# Editing a nanobody against an archaeal RelE/ParE toxin

Target, a RelE/ParE family toxin from a type II toxin-antitoxin system: MNYEVHLSSNAYSFLKRLEKGYRTRIIGKLEMLSREPYMKDVKKIAGRKESLFRVRVGPYRILYEVLEEKKVILVIKIDKRSRVYR

Starting binder, a 118-residue nanobody: QVQLVESGGGLVQAGGSLRLSCVVSGSSDFYLRMGWYRQAPGKQRELVAAIGAMSRESYVDSVKGRFTISKDNAKKTVYLQMNSLKPEDTADYFCNLRELGYRGESVWGQGTQVTVSS

Predicted structure:
């Protein structure tokens, strides 16, 4: 079952600026999440009604929500570990 | 703008092989996955095979072991190698590209017909 992947404007811009190697790896992770949004290497973040998760790709973290009703993964932010929560 | 052009369809006897090609034009590096879909008369379009940005392949069960999806980044081309073809594989085959963006839009080719005779 495939989820749609929607990027926030912040996440989209970040990906566009990223060097090709890490951009490809992050896109690959998003494709995997579109098939298995609750993969073993993701962490759930407490405090939201919608499921909020994070996953790592090298020095980067992807913060995303899973909108089960619509079968959508909303990518909220992509940044280095120390900045993704600010 | 991304455009997709399929080729390689035709008439083939059961047990035969065909290789479909999908040439991608325009800026194509910013996509989630590409794939092949098919639609037989009176049926809904169905996924056949897909390939992700990291070359991860997936297949519908009915074609596993018979069909292989691949890509050649230098030629900006995605292939579907179809072996051991059956009359049930007869359909119009469409290339698809799933763009990355705010809504993840699809780009479709015009299709290429595959007819498998007994």
């Amino acid at each position: 079952m495939n989820y749609e992947v929607h990027l926030s404007s912040n996440a989209y811009s970040f990906l566009k600026r990223l060097e090709k190697g890490y951009r490809t790896r992050i896109i690959g992770k998003l494709e995997m999440l579109s098939r298995e949004p609750y993969m073993k290497d993701v962490k759930k973040i407490a405090g939201r009604k919608e499921s909020l998760f994070r996953v790592r790709v090298g020095p980067y973290r992807i913060l995303y929500e899973v909108l089960e009703e619509k079968k959508v993964i909303l990518v909220i932010k992509i940044d280095k570990r120390s900045r993704v929560y600010r | 703008q991304v455009q997709l052009v399929e080729s390689g369809g035709g008439l083939v006897q059961a047990g035969g092989s065909l290789r479909l090609s999908c040439v991608v034009s325009g800026s194509s590096d910013f996509y989630l996955r590409m794939g092949w879909y098919r639609q037989a008369p009176g049926k809904q379009r169905e996924l056949v095979a897909a390939i992700g940005a990291m070359s991860r392949e997936s297949y519908v069960d009915s074609v596993k072991g018979r069909f292989t999806i691949s890509k050649d980044n230098a030629k900006k081309t995605v292939y579907l190698q179809m072996n051991s073809l059956k009359p049930e594989d007869t359909a119009d085959y469409f290339c698809n590209l799933r763009e990355l963006g705010y809504r993840g839009e699809s780009v479709w080719g015009q299709g290429t017909q595959v007819t498998v005779s007994s």

The site combines a helical face of the target (Tyr12, Leu15, Lys16 and residues from Arg23 to Arg35) with a strand running from Glu4 to Leu7. The nanobody's CDR1 and CDR2 lie mainly against the helices, while CDR3 follows the strand. Numbering is sequential along each chain, not an antibody scheme.

All structures and outcomes here are predictions from a model, plausible but untested by experiment. Each mutant is built on and compared with the best design so far, called the template. Edited residues always belong to the binder.

## F30T, R56W and L100F

Phe30 rests against target Tyr12, Leu15, Lys16 and Arg23, and Leu100 against target Leu7 and Ile27. Arg56 only grazes the target. This mutant shows much poorer predicted binding.

The model finds no reliable placement for it. Threonine may cover too little of the patch, or phenylalanine may crowd its neighbors, but the edits cannot be separated.

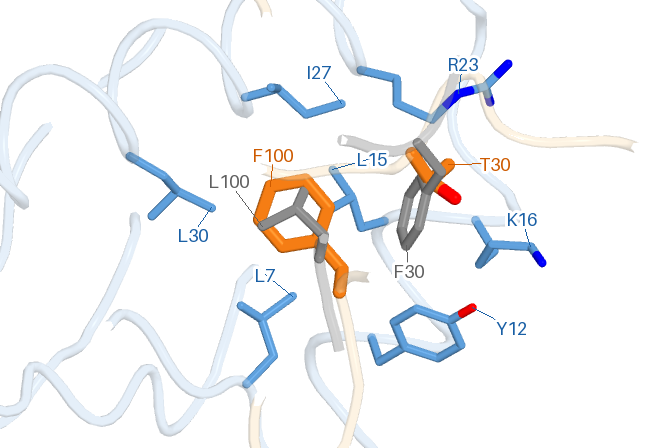
L100F and F30T near target Leu7, Tyr12, Leu15 and Ile27, with old side chains gray, new ones orange and target residues blue. Dashes in these pictures mark polar contacts in a single prediction; the text counts only contacts that most of the models share.

## F30L, R33S, R98K and S106N

Phe30 covers the patch around target Tyr12. Arg33 forms a salt bridge with target Glu31 and a hydrogen bond to Ser34, but sits near the target's positive Arg35. Arg98 and Ser106 have no lasting contacts. No real effect on affinity is expected, and the template stays.

Leu30 reaches the same residues as phenylalanine, so the ring seems dispensable. Ser33 loses touch with the target, perhaps with the lost attraction offset by relief from repulsion.

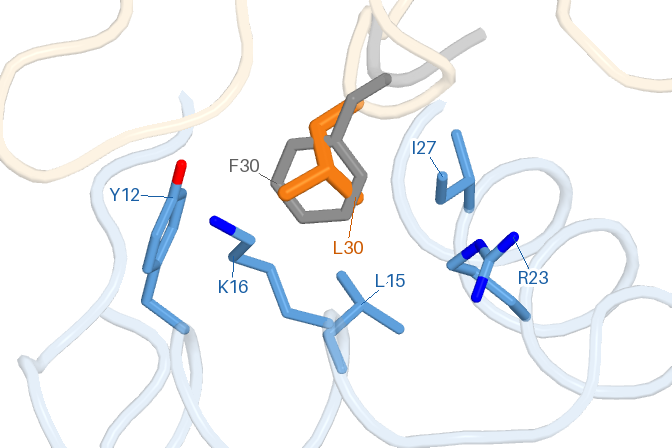
F30L beside target Tyr12, Leu15, Lys16 and Arg23.

## F30L, R98K, G104Q and S106N

Three edits return, this time with Arg33 intact and a change at Gly104, which only brushes target Val5 and His6. This binder is predicted to bind more strongly and becomes the template, carrying all four edits.

Gln104 lies against target Glu4 and hydrogen-bonds to the backbone of Val5, while Lys98 and Asn106 make no stable contacts. A new hold on the strand is a plausible explanation, although the comparison with the previous mutant also involves position 33.

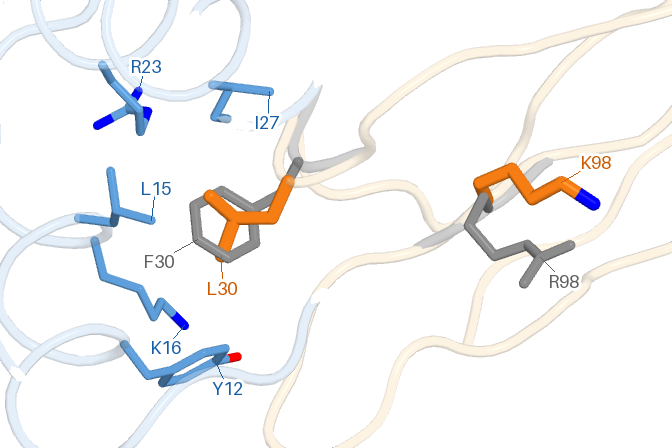
F30L and R98K, with target Tyr12, Leu15, Lys16 and Arg23.

## L30F, L100V and R103S

In the new template, Leu30 contacts target Tyr12, Lys16 and Arg23, Leu100 contacts Val5 and Ile27, and Arg103 leans on His6. With these edits, the binder is expected to hold the target far more loosely.

Phe30 and Ser103 keep their partners, and Val100 exchanges target Val5 for Leu7. The shorter valine may fill the space less well, but such modest contact changes do not explain so large a drop.

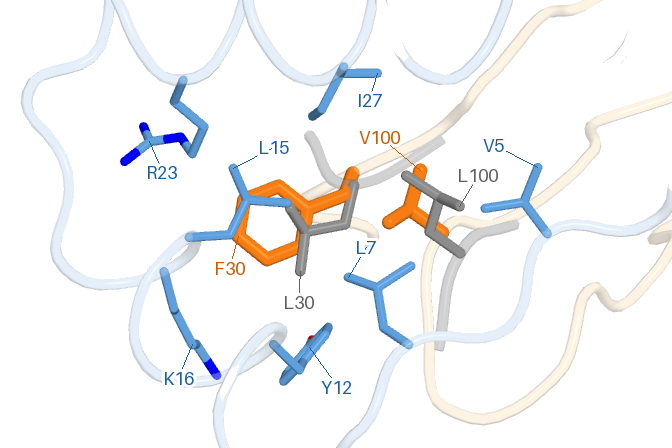
L30F and L100V among target Val5, Leu7, Tyr12 and Ile27.

## L32M, R33N and A53Y

Leu32 nestles among target Val5, Leu30 and Glu31, Arg33 pairs with Glu31, and Ala53 sits against Ile27. The predicted verdict is a severely impaired binder.

No dependable binding mode emerges. Tyrosine may be too large for a spot where alanine already meets the helix, though the CDR1 edits could also be responsible.

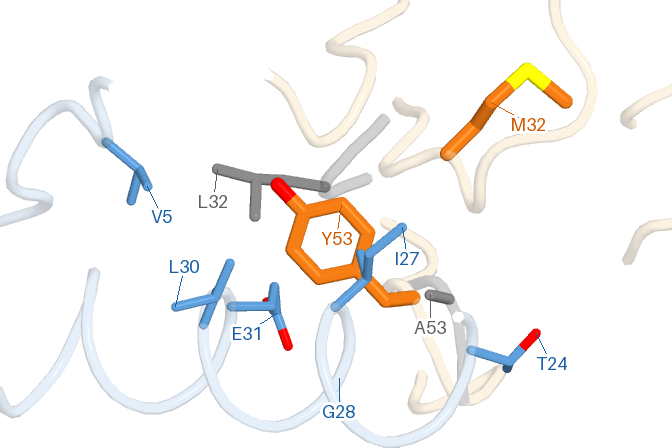
A53Y and L32M laid onto the earlier design's pose, near target Val5, Ile27, Leu30 and Glu31.

## D29E, L32N, R56K and R103H

Asp29 forms a salt bridge with target Arg23, and Leu32 sits by target Val5, Leu30 and Glu31. Arg56 and Arg103 lie against target Arg35 and His6, respectively. Computed affinity declines steeply.

All four replacements make faint contact at best, and the unedited Arg33 loses its bonds to target Glu31 and Ser34. A polar asparagine is a poor match for valine and leucine neighbors, which may help to loosen CDR1.

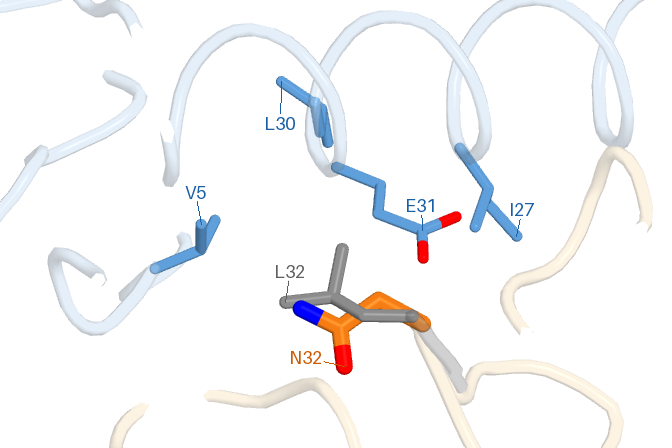
L32N facing target Val5, Ile27, Leu30 and Glu31.

## R33N, G101A, Y102F and R103N

Arg33 engages target Glu31. Along the strand, Gly101 makes a backbone-to-backbone hydrogen bond with target Leu7, Tyr102 covers Ser8 and Ser9, and Arg103 meets His6. The mutant shows far weaker modelled binding.

The backbone bond disappears, and the new residues scarcely reach the target. CDR3 appears to have slipped from the strand, possibly because glycine allows a close approach that alanine hinders.

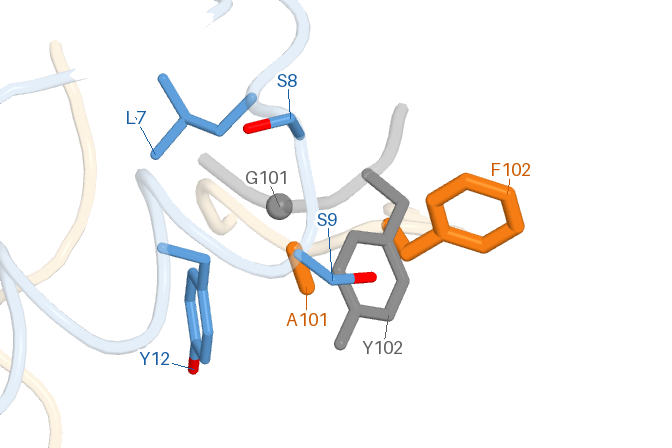
Y102F and G101A beside target Leu7, Ser8, Ser9 and Tyr12.

## R33Q, M54A and R103I

Arg33 lies between attraction to target Glu31 and repulsion from Arg35. Met54 rests on target Thr24 and Arg25, and Arg103 on His6. The expected effect on affinity is beneficial, and all three edits enter the template.

Gln33 hydrogen-bonds to target Glu31 and contacts Met1, with no charge to oppose Arg35. Ile103 keeps the His6 contact, while Ala54 only skims the helix. Shedding two positive charges may suit a target rich in lysine and arginine, but no single edit can claim the gain.

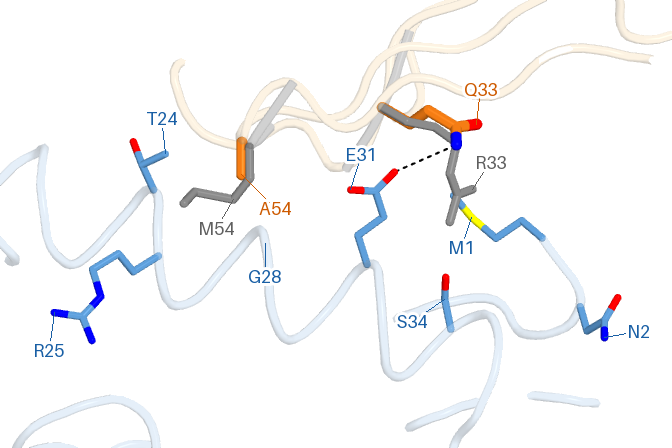
R33Q and M54A with target Met1, Thr24, Arg25 and Glu31.

## G52I, A53H and Y102W

All three old residues now touch lightly: Gly52 at target Glu31, Ala53 at Thr24 and Ile27, and Tyr102 at His6, Leu7 and Ser9. This binder is predicted to bind much more weakly than the template.

Ile52, His53 and Trp102 press on target Glu31, Gly28 and Ser8, respectively, but Gln33 loses its hydrogen bond. Added bulk in CDR2 may push the binder out of position.

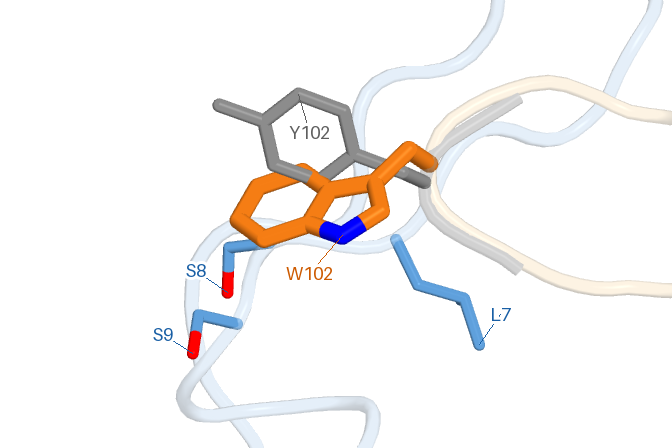
Y102W next to target Leu7, Ser8 and Ser9.

## Q33K, R56W and Y102A

Gln33 contacts target Met1 and Glu31, Arg56 lies against the like-charged Arg35, and Tyr102 brushes the strand. The edited binder is expected to bind about as before, so the template stands.

Lys33 makes only glancing contact, but Trp56 rests on target Glu31 and hydrogen-bonds to it, perhaps compensating. Ala102 still brushes the strand, suggesting that the tyrosine ring contributes little.

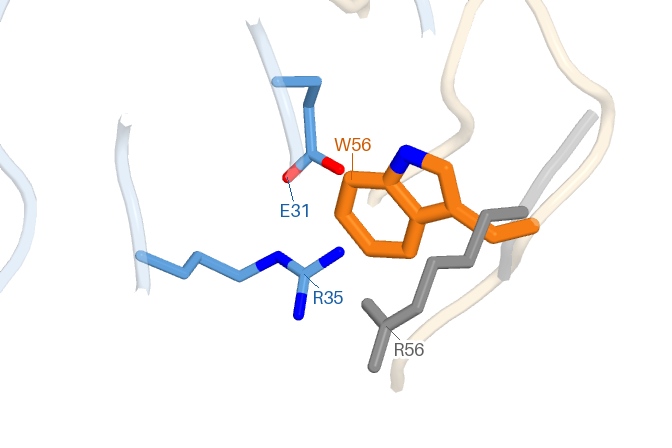
R56W near target Glu31 and Arg35.

## L32I, Q33Y, G101V and Y102H

Leu32 touches target Met1, Val5, Leu30 and Glu31, and Gln33 bonds to Glu31. Gly101 pairs with the backbone of target Leu7, with Tyr102 loosely alongside. The model's verdict is a greatly impaired binder.

Its position on the target is too uncertain to read contacts from. Bulk at 33 or a branched side chain at 101 could be the cause, and the result says little about any one edit.

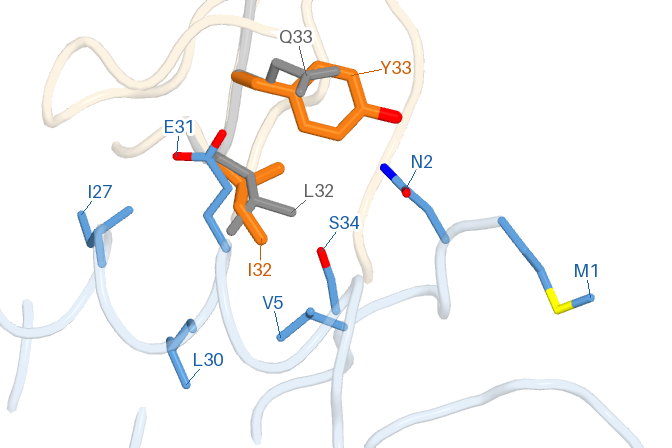
L32I and Q33Y with target Met1, Val5, Leu30 and Glu31.

## A54L, Y102F and Q104A

Ala54 skims target Thr24 and Gly28, and Tyr102 skims the strand. Gln104 contacts target Glu4 and bonds to the Val5 backbone. Predicted affinity falls sharply.

Leu54 and Phe102 make fuller contact, but Ala104 cannot form glutamine's side-chain hydrogen bond, and Ile103 leaves target His6. This fits the idea that positions 103 and 104 fasten CDR3 to the strand.

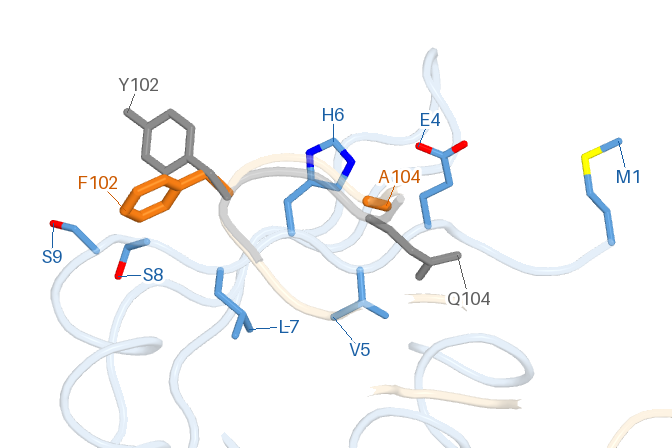
Q104A and Y102F along the target from Glu4 to Ser9.

## A54Q, G101F and Y102M

Ala54 lightly touches target Thr24 and Gly28, Gly101 bonds to the Leu7 backbone, and Tyr102 makes slight contact nearby. This mutant shows much poorer computed binding.

Gln54 settles against the helix, and Phe101 and Met102 both reach target Tyr12 and bond to the Leu7 backbone. These added contacts do not account for the loss. Strain from replacing the flexible glycine is one possibility.

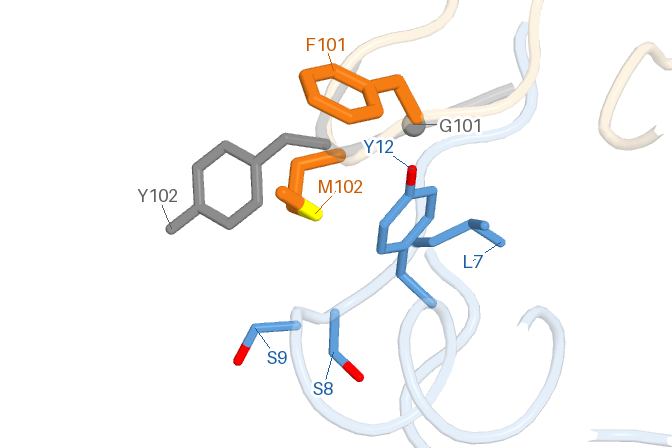
Y102M and G101F by target Leu7, Ser9 and Tyr12.

## L32F, A54G, L100T and I103L

Leu32 and Leu100 share target Val5, with Leu100 also on Ile27. Ala54 grazes the helix and Ile103 lies on target His6. The predicted effect on affinity is strongly detrimental.

The model cannot settle on a complex. Enlarging one leucine while making the other smaller and more polar probably disrupts the hydrophobic center of the interface.

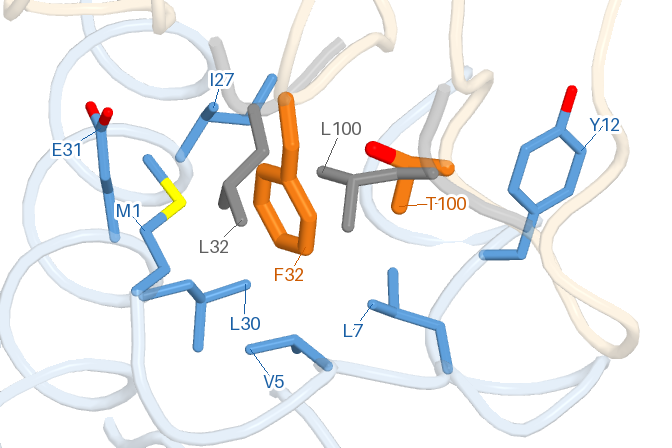
L32F and L100T among target Val5, Leu7, Ile27 and Leu30.

## S28V, L32I and Y102P

Ser28 has no lasting contact, Leu32 touches target Met1, Val5, Leu30 and Glu31, and Tyr102 brushes the strand. This binder is predicted to bind more strongly, and the template takes all three edits.

Ile32 keeps leucine's partners and adds target Ile27. Val28 stays clear of the target, but neighboring Asp29 gains a hydrogen bond to target Tyr12 and a salt bridge with Lys16. Pro102 makes little contact and may stiffen CDR3. The earlier loss with L32I thus probably came from its companion edits.

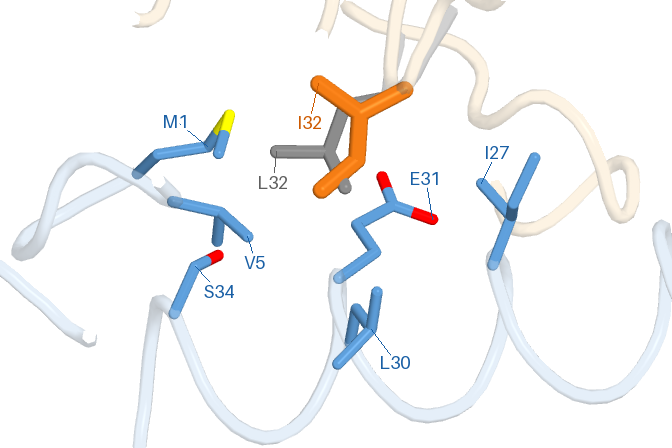
L32I with target Met1, Val5, Ile27, Leu30 and Glu31.

## L30G, L100I and P102I

Binder Leu30 covers target Tyr12, Leu15, Lys16 and Arg23. Leu100 spans target Val5, Leu7 and Ile27, and Pro102 grazes the strand. With these edits, the binder is expected to bind far more loosely.

Gly30 leaves its patch bare, Ile100 keeps only target Leu7, and Ile32 loses target Ile27 and Leu30. Ile102 gains contacts, including a backbone bond to target Leu7, but these apparently cannot replace the lost hydrophobic packing.

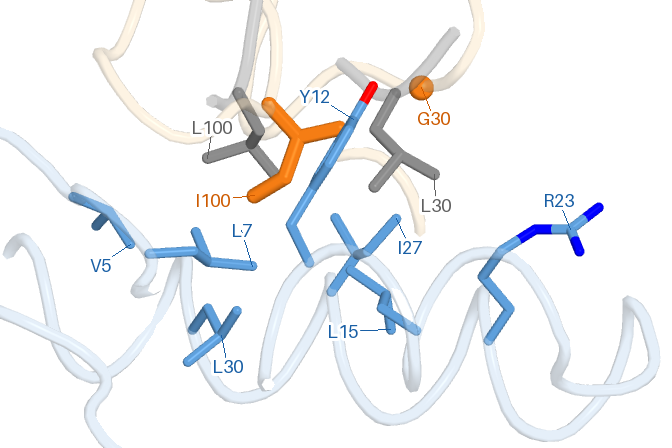
L100I and L30G with target Val5, Leu7, Tyr12, Leu15 and Ile27.

## What this target wants from a binder

The best design is the template produced by S28V, L32I and Y102P. It also carries F30L, R33Q, M54A, R98K, R103I, G104Q and S106N, and is predicted to bind far better than the start, with a confidently modelled interface.

Final sequence: QVQLVESGGGLVQAGGSLRLSCVVSGSVDLYIQMGWYRQAPGKQRELVAAIGAASRESYVDSVKGRFTISKDNAKKTVYLQMNSLKPEDTADYFCNLKELGPIQENVWGQGTQVTVSS

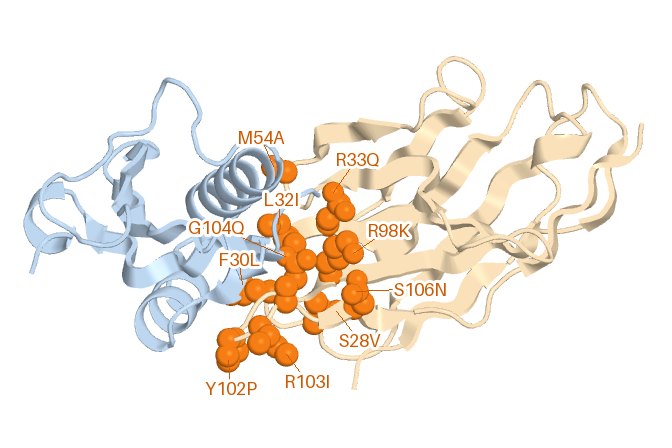
The final complex, with the target pale blue, the binder pale orange and side chains that differ from the start as orange spheres.

The predictions favor three aliphatic anchors on the binder: Leu30 on the patch around target Tyr12 and Leu15, Ile32 among target Val5, Ile27 and Leu30, and Leu100 across target Val5, Leu7 and Ile27. Along the target's strand, they favor Gly101 for backbone pairing with Leu7, Ile103 against His6, and Gln104 bonded to the Val5 backbone. At the edges, acidic Asp29 suits target Lys16, and neutral Gln33 engages target Glu31 without repelling Arg35. Position 102 needs no aromatic ring.

Because edits always came in groups, the warnings are tentative. Every mutant that replaced Leu100 or Gly101, enlarged Ala53, made position 30 small or made position 32 polar fared much worse in the model. The predictions favor preserving this close fit over adding bulk for the sake of more contacts.